# A nanobody against a Hericium alpestre ketoreductase domain

A single tryptophan, in a proline-rich loop, is the landmark of this target, a ketoreductase (KR) domain-containing protein from Hericium alpestre. The sequence used may represent just one domain.

Target: MGVLFSFLTPTYYRESFPPAPEWTPNNMPDLSGKVVIVTGGNSGIGREAVKCLLKKNAKVYIASRSEERIRRAINELRDETGREALSLQLDLSDLRSVRRAAQEFTSKEPKLDILINNG

Starting nanobody (VHH): QVQLQESGGGLVQAGGSLRLSCAASGRTSNIIIMGWFRKAPGKEREFVAAIRLIDDETYYADSVKGRFAFSRDNAKNTVYLQMNSLKPEDTAVYYCVAIAGAGPLPGGPVEQFYWGQGTQVTVSS

Computed backbone of the complex, before any changes:
């Protein structure tokens, strides 16, 4: 079980522990060398987060259920930002999918720097 | 913004004990989870243990459950991992991790992960 995502479950801290904003789109630092996962990053608010991160040179994985929708988002974001996000197929409701995604990610990356858990 | 320093690693015989320490400095008020991962040669980095700082709830990998235990010193922003009944399979570099909440971006709250440089644990037979 002990995979990268095992302690992501307690999201309630974020609502009850809101520090002063460290980042906004206007003051976000350069993120070169940072590895980021955005769940639900292929659409909506998650996609906006990916766009911001790509503009700051982060290595961004879009994690969602549909490889096809992820691929479409990657193409659109490349056109908008000049940068490519990476794909990580992930169904948060399926423990086997979570384990496979964690194994795939850890085979490619030595660490995770930032997580945006959008869905 | 958060720096982590691990200590307490070393060489120990199988069946022995070690206590790892991880001291956090910098912007520590935003830290919500601290934990440990380990990397053994030829293996991927794997989860060992984590503690949720608001209520001290702990989580352990199955391979260490019952043998490893968390504690902490709130005054010093330091967590400890007591490692008992050590086995050669526990040999690895142990990395402290801290997860901090950051300000909002589109898409929701940001969680930043900070990693220590690692401390070597070697368990001889």

Residues are numbered sequentially along each chain, without antibody numbering. Every gain, loss and neutral result below is an estimate from computation, as is every structure. A script chose the substitutions, and each variant was built on the best design so far and compared with it.

## CDR3 and CDR1

The first variant combined G101R and G108L in CDR3. The starting design could not be placed reliably on the target, so neither glycine had known contacts. The modelled interaction got stronger, and both substitutions were carried forward. L108 lay against target I45, I116 and N118, while R101 only grazed target Y13 and S16. A leucine suits that largely aliphatic patch, although the two substitutions were not separated here.

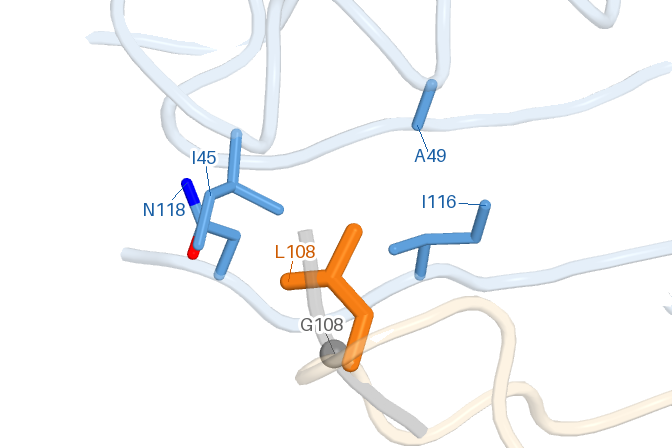
G108L beside target I45, A49, I116 and N118, with the old side chain gray, the new one orange and target residues blue. The close-ups each come from a single predicted structure, whose polar contacts are dashed; a bond that most other predictions lack is treated as absent in the text.

I33V shortened a CDR1 residue that rested on target F7 and Y12. Computed binding stayed about level, and the isoleucine was retained. Valine kept F7 but lost Y12. Contacts shifted elsewhere too, including a new hydrogen bond from binder E44 to target T106, and may have offset the missing methyl group.

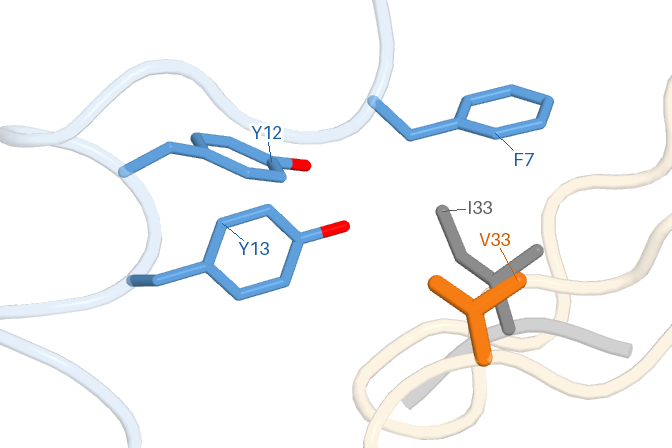
I33V with target F7, Y12 and Y13.

I33F enlarged the same residue and came with F113N in CDR3. Binder F113 had touched target L4, L112 and D113, with a backbone-to-backbone hydrogen bond to D113. The predicted loss was large. The variant had no dependable placement, so crowding at 33 and the loss of a hydrophobic ring at 113 both remained possible causes.

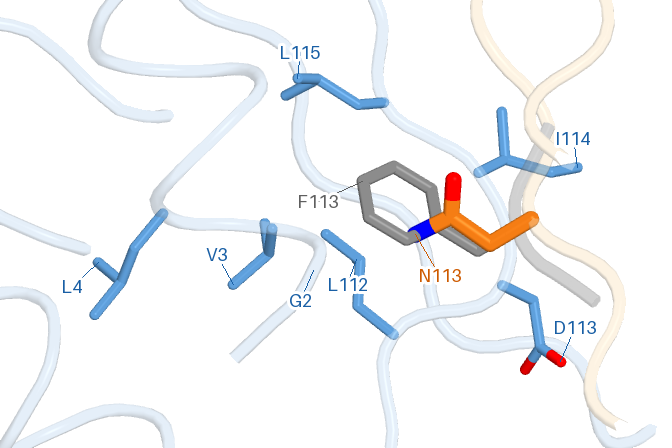
F113N with target G2, V3, L4 and L112 through L115.

## The target helix from I45 to C52

P106F replaced a CDR3 proline that just brushed target I45. Predicted affinity rose sharply, and this became the best design so far. The phenyl ring lay against target P25, E48, A49 and C52, probably covering helix surface that proline could not reach. Binder P104 also gained a backbone hydrogen bond with W23, the target's tryptophan, and binder I32 met target F17. Freeing the loop from a proline may have contributed.

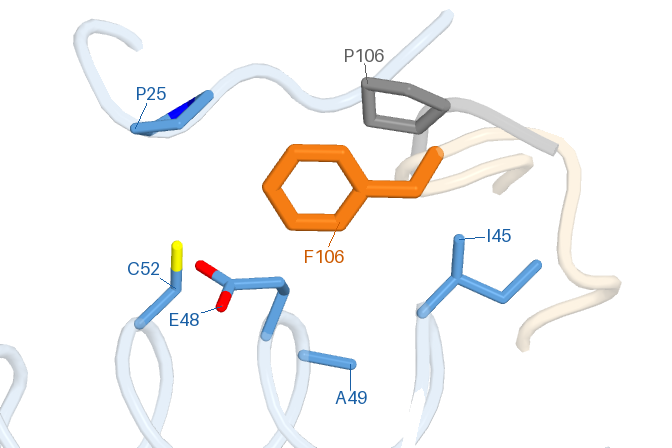
P106F with target P25, I45, E48, A49 and C52.

## The aromatic target residues from F7 to F17

R101A and F113L were tried together. Binder R101 had been hydrogen-bonded to the backbone of target Y13, while F113 touched target F7, L112 and D113. The calculation showed no real preference, and neither was kept. A101 merely skimmed target R14 and A20. L113 lost F7 but held the other contacts, including the backbone bond to D113. Neither original side chain seemed essential at this stage.

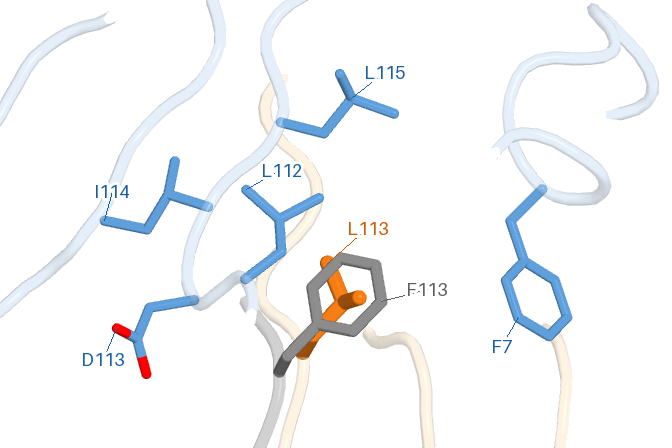
F113L with target F7 and L112 through L115.

The next variant paired I32V in CDR1 with I54S in CDR2. Both isoleucines had touched target F17, and I54 also reached target Y12 and S16. Predicted affinity hardly moved, so both isoleucines stayed. Neither smaller residue held a lasting contact, which suggested that this hydrophobic edge of the interface contributed little.

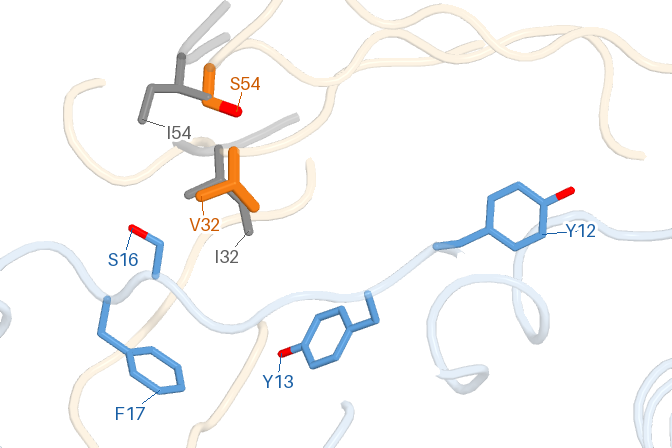
I54S and I32V with target Y12, Y13, S16 and F17.

## CDR3 near target I116 and W23

L108M altered the binder leucine lying on target I45, I116 and N118. The modelled interaction was essentially unchanged, and leucine remained. Methionine kept those partners and added target G46. The patch apparently accepted either a branched or a flexible hydrophobic chain of this size.

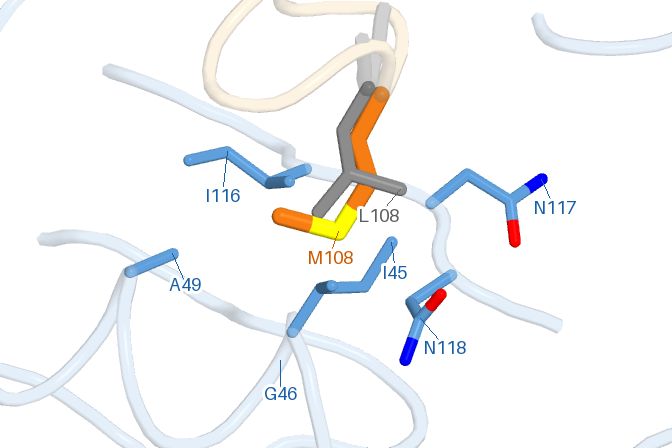
L108M with target I45, G46, A49, I116, N117 and N118.

L108M then returned alongside G103K, at a binder glycine in faint contact with target A20, P21 and E22. There was neither a predicted gain nor a loss, and the pair was dropped. M108 behaved as before, K103 lay along target P21 and W23, and binder P109 gained a backbone hydrogen bond with target N117. The extra contacts may have been offset by the cost of ordering a long lysine.

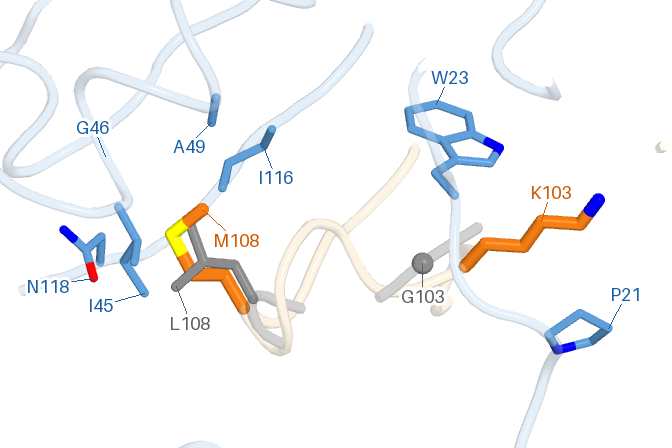
L108M and G103K with target P21, W23, I45, G46, A49, I116 and N118.

## The two ends of CDR3

F113R put a charged side chain where the binder's ring had touched target F7, L112 and D113. Computed binding held steady, and F113 was retained. Arginine preserved the L112 and D113 contacts and the backbone bond, and added a hydrogen bond to the backbone of target F5. Binder F47 lost target V3. As with leucine, the backbone pairing survived, so it may have mattered more than the ring.

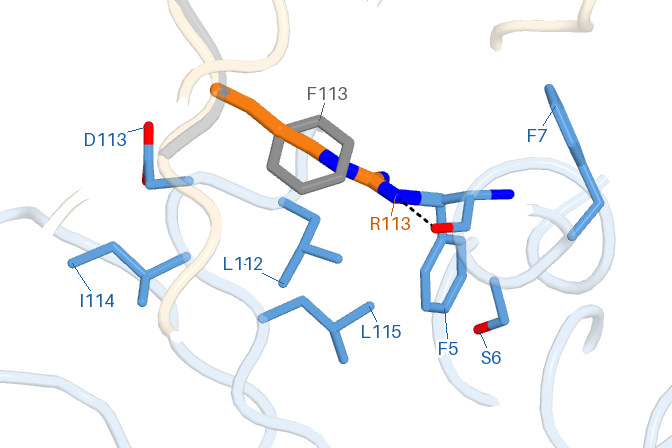
F113R with target F5, S6, F7 and L112 through L115.

A102F, at a binder alanine touching target W23, was combined with F113N, which again removed the ring from target F7, L112 and D113. Computed binding went down, and the variant was discarded. F102 still met W23, and N113 kept the D113 backbone bond while adding one to the backbone of target L112. However, binder W115 lost its own bond to that backbone, and framework contacts near the target's N-terminus shifted. Asparagine may have competed with W115, but the bulk at 102 could equally have been responsible.

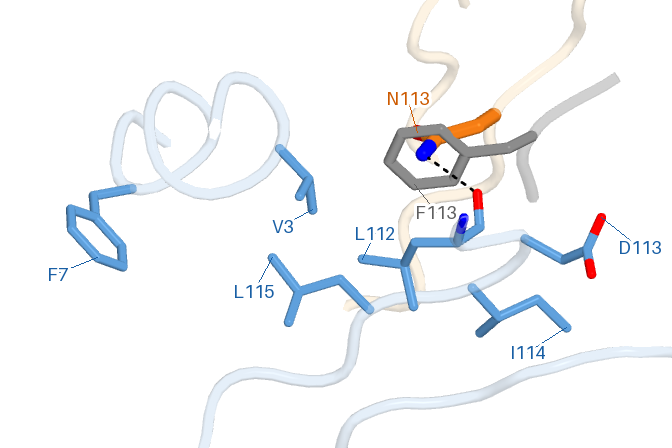
F113N with target V3, F7 and L112 through L115.

R101W and F113P changed the binder residues that hydrogen-bonded to the backbones of target Y13 and D113, respectively. The calculation strongly disfavored the pair, and no trustworthy pose emerged. Proline has no backbone NH and restricts the chain, so it could have broken the pairing with D113. The bulky tryptophan was not ruled out as a cause.

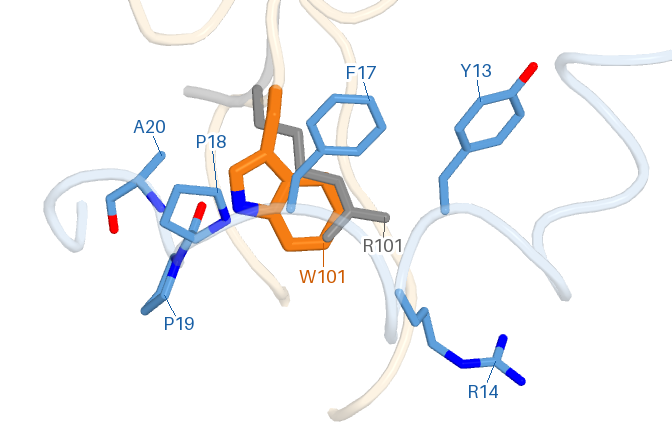
R101W, with the variant laid onto the earlier design's pose, near target Y13, R14 and F17 through A20.

R101G alone restored the starting glycine, removing the side chain bonded to the backbone of target Y13. Predicted affinity was much the same, and arginine stayed. G101 only grazed target A20, while binder E111 picked up target L115. Together with the alanine result, this suggested that R101 added little in this design, and that L108 had probably supplied the first variant's gain.

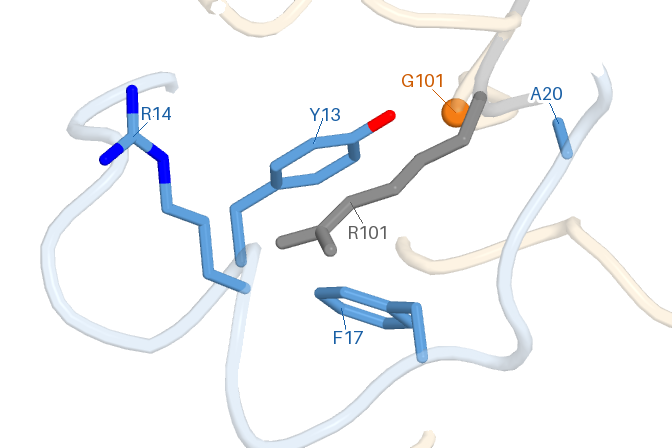
R101G with target Y13, R14, F17 and A20.

## CDR2, CDR3 and the surface around target Y12 and Y13

R52N and I54L both changed CDR2, where R52 had leaned on target Y12 and I54 on target Y12, S16 and F17. The result was computationally neutral, and neither was adopted. N52 had no persistent partner, L54 only brushed S16 and F17, and binder E44 stopped resting against target T106. Again, these CDR2 contacts looked dispensable.

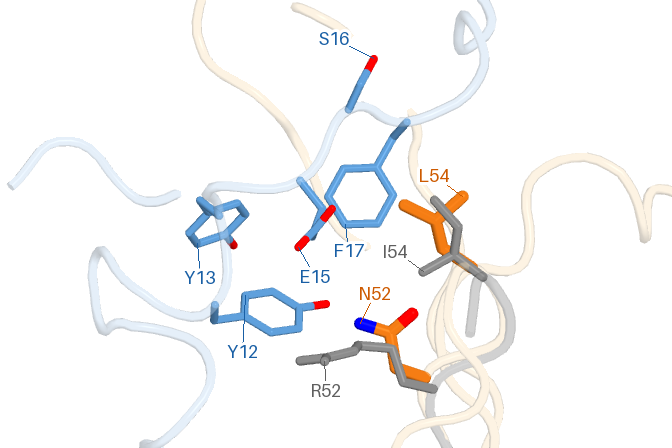
I54L and R52N with target Y12, Y13, E15, S16 and F17.

R52G removed the side chain resting on target Y12, and was joined by E111Y in CDR3. Binder E111 had made only a backbone-to-backbone hydrogen bond with target L115. The pair brought a predicted gain and became the best design so far. G52 lay in slight contact with target F7 and Y12. Y111 kept the backbone bond, settled against target L8, Y13 and L115, and hydrogen-bonded to the backbone of target T9. Binder R101 also gained a bond to the backbone of target P18, while binder F37 and I99 reached target M1 and L4, respectively. A ring with a polar tip plausibly suited this hydrophobic surface better than a carboxylate, though both substitutions arrived together.

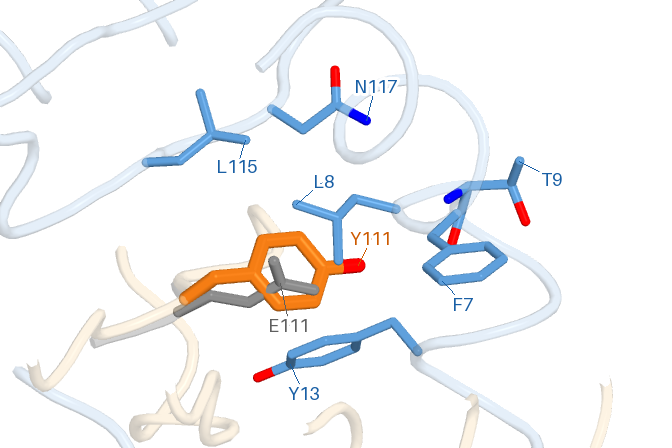
E111Y with target F7, L8, T9, Y13, L115 and N117.

L53Y and F113K came next. Binder L53 had scarcely reached target Y12, while F113 now touched target L8, L112 and D113 and retained its backbone bond. The modelled interaction became much weaker. The nanobody adopted a different pose, with Y53 on target P25 and K113 touching and hydrogen-bonding to target N118, in place of the D113 pairing. Since arginine had been tolerated at 113 earlier, positive charge alone was an unlikely explanation, and either substitution could have caused the move.

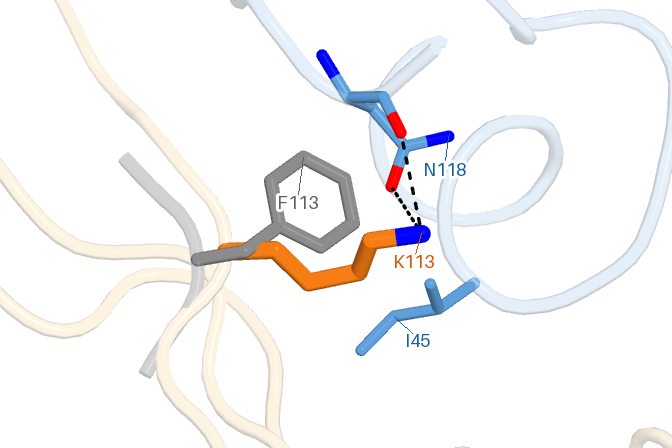
F113K, with the old binder laid onto the new pose, near target I45 and N118.

S29G changed a CDR1 serine with no regular target contact, while G52R restored the arginine where glycine had grazed target F7 and Y12. Computed binding showed no appreciable change, so S29 and G52 remained. Neither new residue engaged the target steadily. This indifference to arginine pointed to Y111 as the likelier source of the earlier gain.

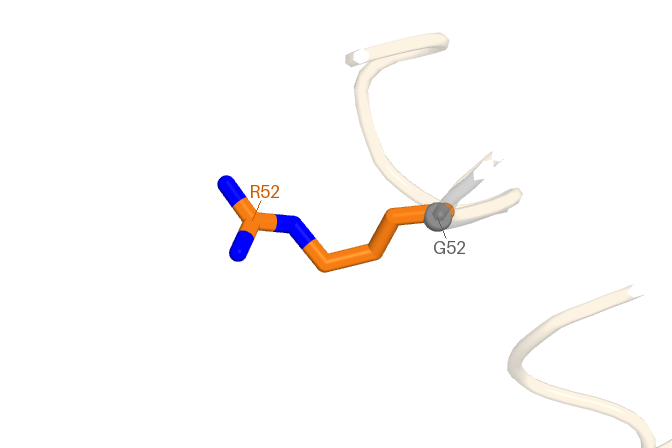
G52R, with the old binder laid onto the new pose and no target residue close enough to be drawn.

I32V was tried on its own, at a binder residue that now rested on target Y12 and hydrogen-bonded to it through the binder backbone. The calculation rated the two designs about equally, and isoleucine was kept. Valine preserved both interactions, and binder Q112 gained contact with target W23. The extra methyl group was apparently unnecessary.

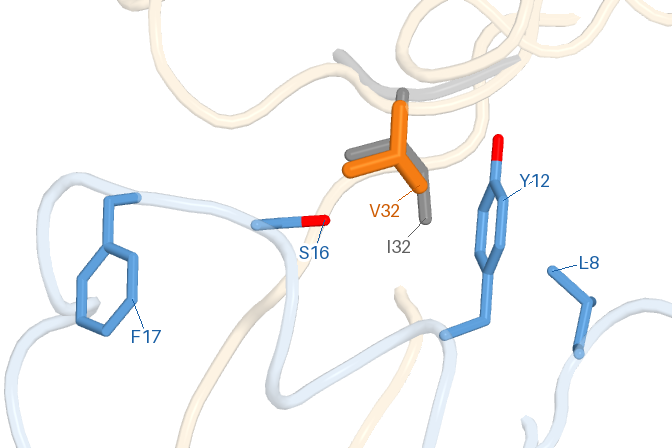
I32V with target L8, Y12, S16 and F17.

R101M replaced a binder arginine that by now lay on target Y13, S16 and P19, hydrogen-bonding to S16 and to the backbones of Y13 and P18. Predicted affinity fell, and R101 was retained. Methionine touched only target F17. Binder A102 and P109 also lost their interactions with target Y13, and Y111 lost its bond to target T9. Alanine and glycine had been tolerated before R52G and E111Y, so the arginine may have become important only once this polar network formed. Methionine itself may also have disturbed the loop.

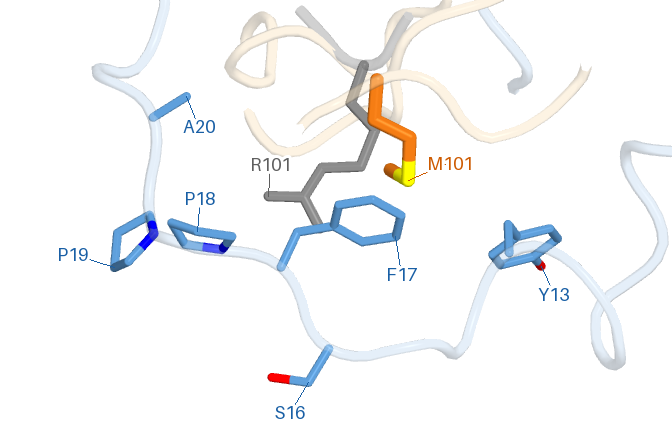
R101M with target Y13 and S16 through A20.

## What the predictions favor on this target

The best design overall carried R52G, G101R, P106F, G108L and E111Y. Its computed binding was far stronger than that of the start, although its modelled interface was only moderately confident.

Final design: QVQLQESGGGLVQAGGSLRLSCAASGRTSNIIIMGWFRKAPGKEREFVAAIGLIDDETYYADSVKGRFAFSRDNAKNTVYLQMNSLKPEDTAVYYCVAIARAGPLFGLPVYQFYWGQGTQVTVSS

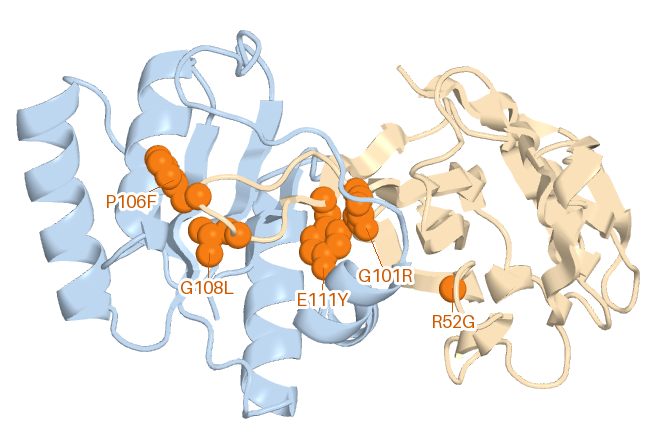
The final complex, with the target pale blue, the binder pale orange and side chains that differ from the start as orange spheres.

The predictions favored an interface carried by CDR3. The clearest preference was for a phenyl ring at binder 106, against target I45, E48, A49 and C52. A leucine or methionine at 108 suited target I45, I116 and N118. Tyrosine at 111 appeared to serve twice, covering target L8, Y13 and L115 and bonding to the T9 backbone. With that tyrosine present, arginine was favored over methionine at 101, where it could hydrogen-bond to target Y13, S16 and P18.

Backbone pairing ran through the modelled interface, joining binder 104 to target W23, 109 to N117, 111 to L115 and 113 to D113. Binder A102, L105 and V110 surrounded target W23. The calculation tolerated phenylalanine, leucine or arginine at 113, valine at 32 or 33, and several residues at 52 and 54.

The predictions argued against disturbing that pairing or the network around R101. Asparagine, proline and lysine at 113 appeared only in disfavored variants, but each came with a new aromatic residue at 33, 53, 101 or 102. Those combinations are best avoided, with the individual culprits still unresolved.